Tuning a minibinder against an AbiEi family antitoxin

A tyrosine ends the target chain, offering an aromatic ring beside a helical patch of nonpolar side chains bordered by charged ones. The target is a type IV toxin-antitoxin system AbiEi family antitoxin domain-containing protein from Enterococcus faecium.

Target sequence: MYLAQSIYSRGIFSHETALDLFQVGTYIPKKINMMFPKGYNVSKEKLDQYAIQPHYTNKENFDLGVTETESFYGNKILVYDLERTLCDMWNPRYKASVEVKQEALKEYMTSTSRNTNKLRRYMDILKSPKEMTLYMLPLY

Starting binder, 84 residues: HSDKEKPIEFMYEQIVTYAKFMTLLIEYVANGMKDEEDEDLDEDDKELMELAKKFAKEYDPKLLIIEGLIILIIQIIKLLIKIA

Modelled complex:
Amino acid sequence: MYLAQSIYSRGIFSHETALDLFQVGTYIPKKINMMFPKGYNVSKEKLDQYAIQPHYTNKENFDLGVTETESFYGNKILVYDLERTLCDMWNPRYKASVEVKQEALKEYMTSTSRNTNKLRRYMDILKSPKEMTLYMLPLY
Amino acid sequence: HSDKEKPIEFMYEQIVTYAKFMTLLIEYVANGMKDEEDEDLDEDDKELMELAKKFAKEYDPKLLIIEGLIILIIQIIKLLIKIA
């Protein structure tokens, strides 16, 4: 993870990789998920060499929910917070495993650290699908 | 005190959305699960109708309605408790 951040200093760890970093759910990603601004040019050779799965978002939303954390070795890395990550996982254009995104949302909603005001704001900004709302309600 | 109001407002909005979904689901099932376009629905209700059709095909429609109504009632009760 630190090597990927060093190579792509503008990349932000996202999706299943962010879930794994926060220890949410049980899925262990095969590739490192990184988000980039739409139009950012990434070398296919380096993506394959470091097993990076790229994702793209518009520049307006790129900075939403960015936070710093430490890698396993204590190096600083950029990762999306859980609220942004859940919205990314539930984005209809991202064909996430149904089991993975549902497990992540269930674990978040039952957590004592959940922040429903923050999640509501991110869902409004990112225009989250109504299906996400239907799965959230029983989890209250 | 405003922090309590914001979580209650969000839960209320989600209950309203869920109730709209249940209404469309019941209508779809009551009309024999026919895949006809409904030009009277706005964009949000069209999305919910498509989800209602999807879920009614994936699950037992009668059981889906029963479980959905039970969930809705429970969440309404939880909301009322938070207001009290």

All structures here are computer models, and the effects on binding are predicted from them rather than measured. Each step mutates the parent, meaning the best binder so far.

What does M11Q, in the binder's first helix, do? It is predicted to diminish binding sharply. The parent's M11 rests against target Y140, whereas the variant cannot be placed reliably. A polar amide may be a poor substitute for methionine beside that ring.

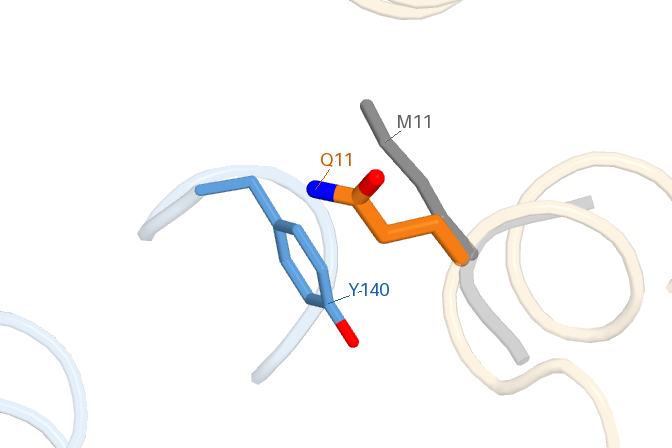
M11Q beside target Y140, overlaid on the parent's pose, with the old side chain gray, the new one orange and the target blue. In every panel, a dashed line is a polar contact in that particular model; only those that persist from model to model count as bonds in the text.

How do E13V and D44F, in the first and second helices, fare together? Predicted binding is greatly diminished. In the parent, E13 forms a salt bridge with target R120, and D44 with target K130. Nonpolar replacements cannot pair with those charges, which may explain why no dependable complex emerges.

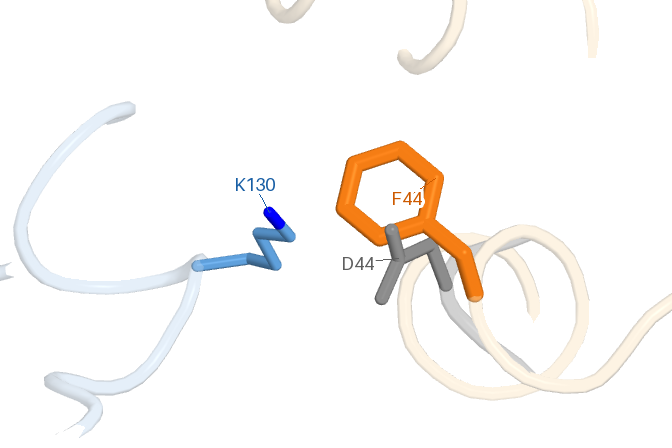
D44F near target K130, superimposed on the parent's pose.

What about E13W with K78W in the third helix? The pair is predicted to diminish binding. Gone are E13's salt bridge to target R120 and K78's hydrogen bond to the target backbone at Y140, and neither bulky tryptophan finds a lasting partner. Binder E9 and F10 also lose hold of target R120 and M136, respectively.

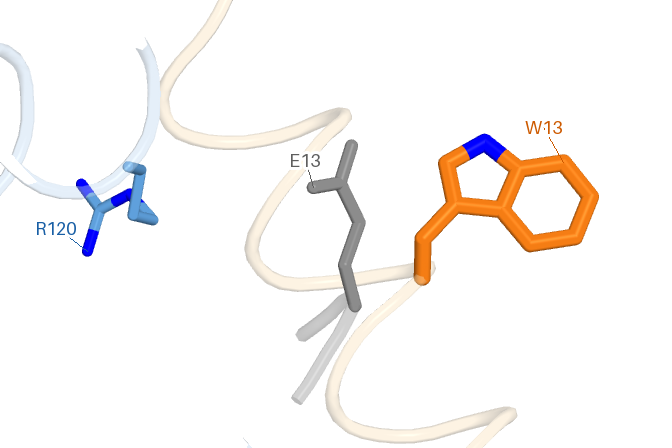
E13W shown with target R120.

What follows from enlarging a first-helix ring with F10W? It is predicted to diminish binding severely. F10 nestles against target T116, R120 and M136, while the variant has no convincing placement. Tryptophan may be too large for this space.

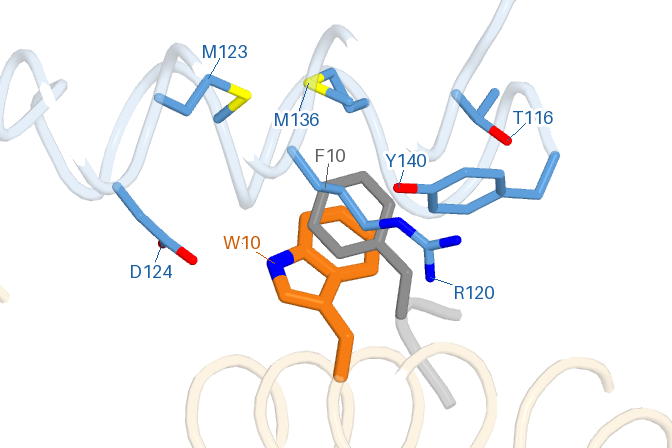
F10W among target residues including T116, R120 and M136.

How does the binder respond to F10L, E47K and Q75P, one in each helix? Modelled binding is greatly diminished, and the docking becomes uncertain. Besides removing the F10 ring, this step puts a positive charge where E47 meets target K130, and a helix-disrupting proline where Q75 touches target L137. Any of these could contribute.

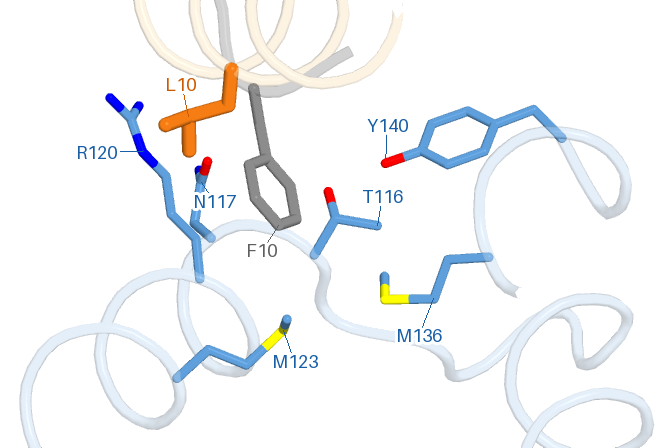
F10L overlaid on the parent's pose, near target T116, R120 and M136.

What if the only mutation is F10Q? This is predicted to diminish binding sharply, leaving no trustworthy bound arrangement. A polar, flexible glutamine probably cannot reproduce the ring's packing against target T116, R120 and M136.

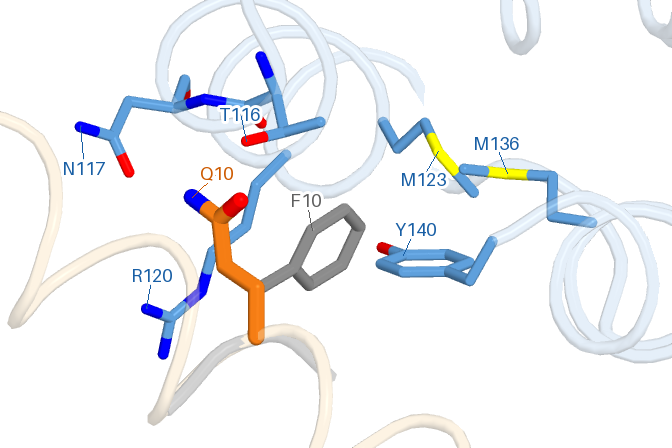
F10Q superimposed on the parent's pose, with target T116, R120 and M136.

What comes of shortening two side chains with E13D and I71V? Expected binding is strongly diminished, and the binder's position is unresolved. Both mutations preserve chemistry, so reach may be the issue: E13 extends to target R120, and third-helix I71 to target P138. Their effects cannot be separated.

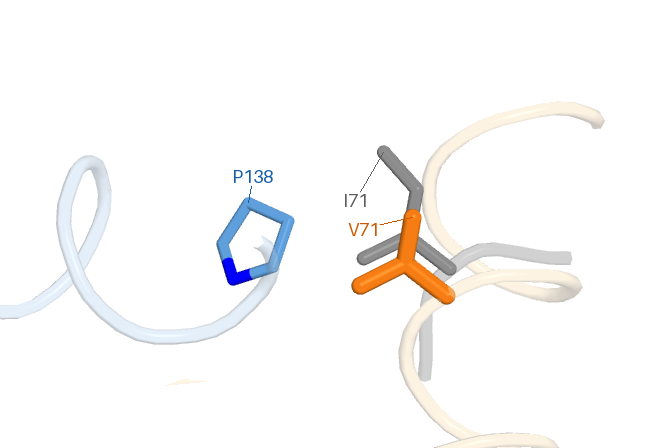
I71V beside target P138.

How does the nonpolar substitution F10I fare? It is predicted to diminish binding greatly, again without a reliable complex. Since larger, polar and branched replacements all do badly, the surface around target R120 and M136 seems to prefer phenylalanine's size and flat shape. The starting design is still the parent.

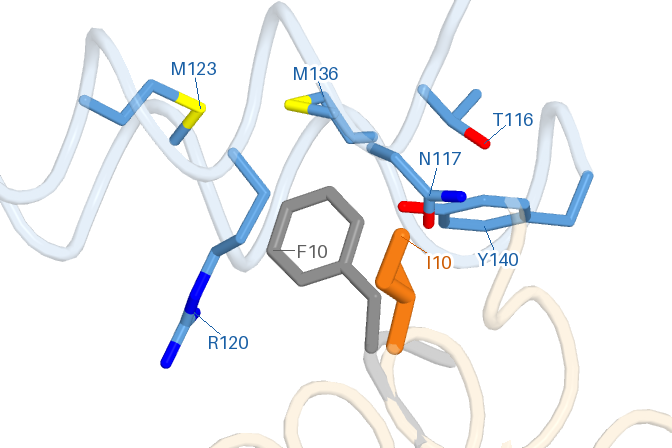
F10I with nearby target residues including T116, R120 and M136.

What happens when I70K puts a charge in the third helix? It is predicted to boost binding and is carried forward. Neither isoleucine nor lysine keeps steady contact with the target here, so the contacts do not explain the gain.

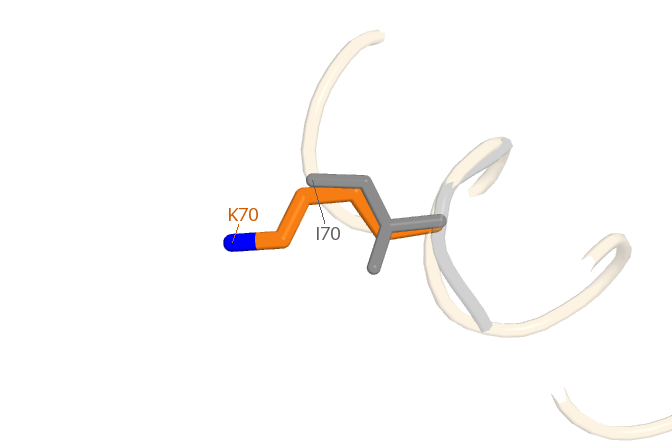
I70K, with no target residue near enough to draw.

And reversing a first-helix charge with K6E? Predicted binding gets a boost, and the mutation joins the parent. K6 only grazes target N117 and R120, and E6 has no persistent partner. Binder Q14 gains target M136 while binder M11 loses target Y140. Replacing a positive charge near an arginine may ease repulsion.

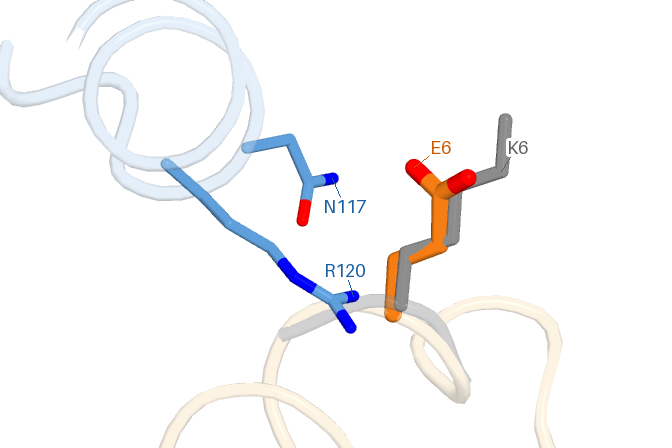
K6E near target N117 and R120.

What do D3E and Q14L do in the first helix? Together they are predicted to boost binding, and both are kept. Position 3 has no steady contact before or after. L14 gives up glutamine's hydrogen bond to target Y140, still lies against T133 and Y140, and trades M136 for L137. Binder P7, F10 and M11 also gain contact with Y140. Leucine plausibly suits this largely nonpolar patch, though it is not tested alone.

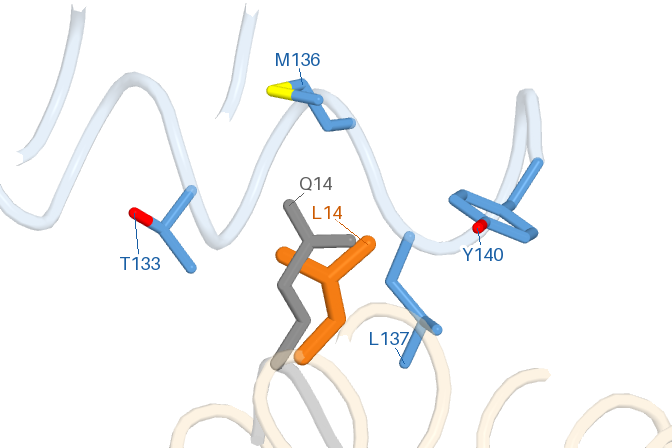
Q14L among target T133, M136, L137 and Y140.

Where does L51V, in the second helix, lead? Predicted binding is essentially unchanged, so the parent stays. L51 touches target K130 and E131, but the shorter valine reaches only E131. Binder T17 loses target T133, perhaps offset by a new hydrogen bond from binder E6 to target T116.

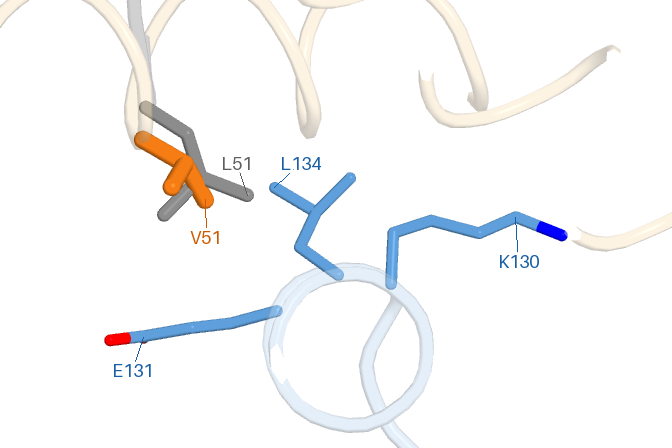
L51V with target K130, E131 and L134.

What is the effect of P7E and M11H in the first helix, with Y59G in a loop? The combination is predicted to boost binding and becomes the parent. P7 touches target N117 and has a backbone hydrogen bond with Y140; E7 has such bonds with both and also leans on Y140. H11 preserves methionine's contact with that tyrosine, and position 59 stays off the interface. Binder E3 gains a backbone hydrogen bond with target N117 and binder I71 reaches target L137, although binder E6 loses a salt bridge to target R114. Better seating of the first helix may be responsible, but no single mutation can be credited.

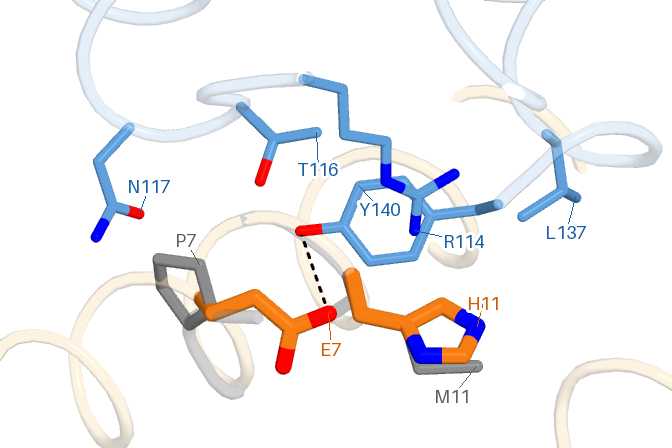
P7E and M11H near target residues including R114, N117 and Y140.

How does trimming side chains with E9D, L14V and E47S turn out? It is predicted to diminish binding sharply and is dropped. D9 loses the salt bridge to target R120, and S47 the hydrogen bond to the backbone of target K130. V14 no longer reaches target M136, and binder E7 and F10 let go of target Y140. The shorter side chains apparently cannot span the interface as well.

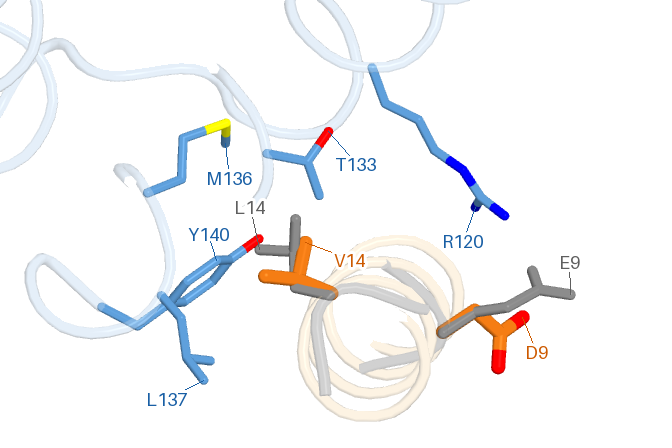
L14V and E9D with target R120, T133, M136, L137 and Y140.

What if L14V comes with E3S and E13Q instead? Computed binding is diminished, and the parent stands. V14 again misses target M136, Q13 replaces the salt bridge to target R120 with a hydrogen bond and packing, and S3 loses the backbone bond with target N117. Binder E7 releases target N117 and Y140, and new contacts from binder S2 and E6 seem not to compensate.

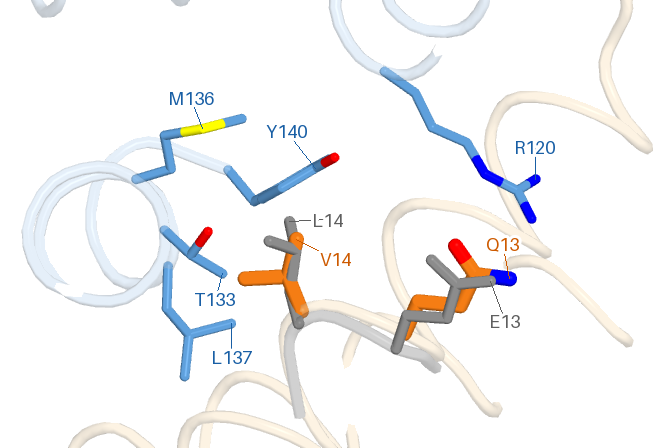
L14V and E13Q beside target R120, T133, M136, L137 and Y140.

What do Y18W and Q75Y, in the first and third helices, bring? They are predicted to diminish binding and are not kept. W18 retains target L134 and L137 and adds P138. Y75 still touches target L137 and reaches Y140, but loses glutamine's hydrogen bond to the L137 backbone. Binder E7 and F10 lose Y140, suggesting that the added bulk disturbs the fit.

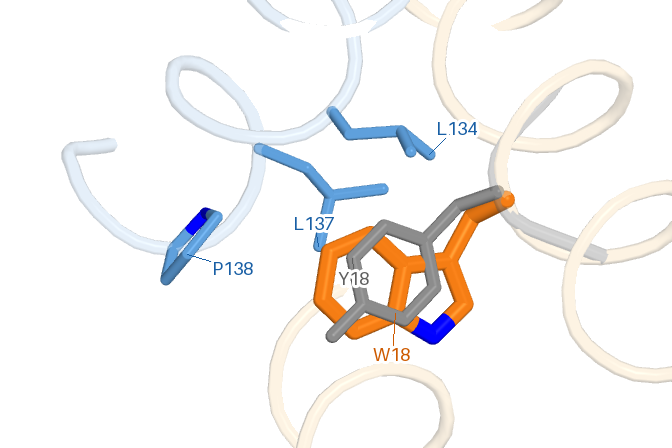
Y18W with target L134, L137 and P138.

The best design overall carries D3E, K6E, P7E, M11H, Q14L, Y59G and I70K. Together these are predicted to boost binding greatly over the start, with a confidently modelled interface.

Final sequence: HSEKEEEIEFHYELIVTYAKFMTLLIEYVANGMKDEEDEDLDEDDKELMELAKKFAKEGDPKLLIIEGLKILIIQIIKLLIKIA

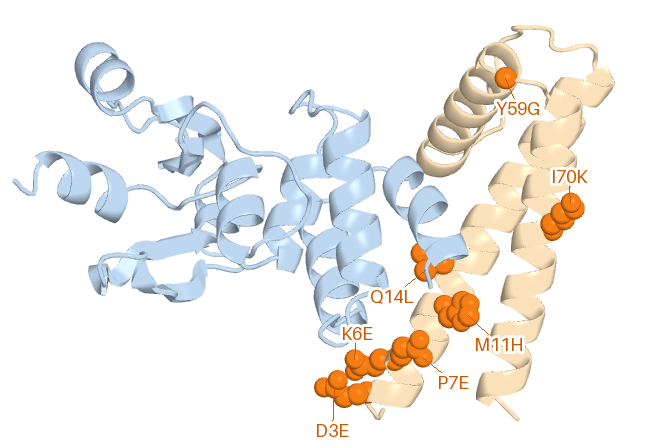
The final complex, with the target pale blue, the binder pale orange and the mutated side chains as orange spheres.

The predictions favor a binder whose first helix covers the target's nonpolar patch. That means phenylalanine at position 10 against target T116, R120 and M136, leucine at 14 against T133, M136, L137 and Y140, and binder I15, Y18 and F21 over target L134 and L137. Binder E7, H11 and K78 gather around target Y140, while I71 and Q75 meet target L137.

Around this core, the predictions favor acidic side chains with enough reach: binder E9 and E13 for target R120, and D44 and E47 for target K130. They also prefer glutamate to lysine at binder position 6, and lysine to isoleucine at 70. They argue against replacing F10 or putting glutamine at 11. Less certainly, because those mutations come in groups, they discourage shortening or neutralizing the interface acids, trimming L14, and adding bulk at positions 18 and 75.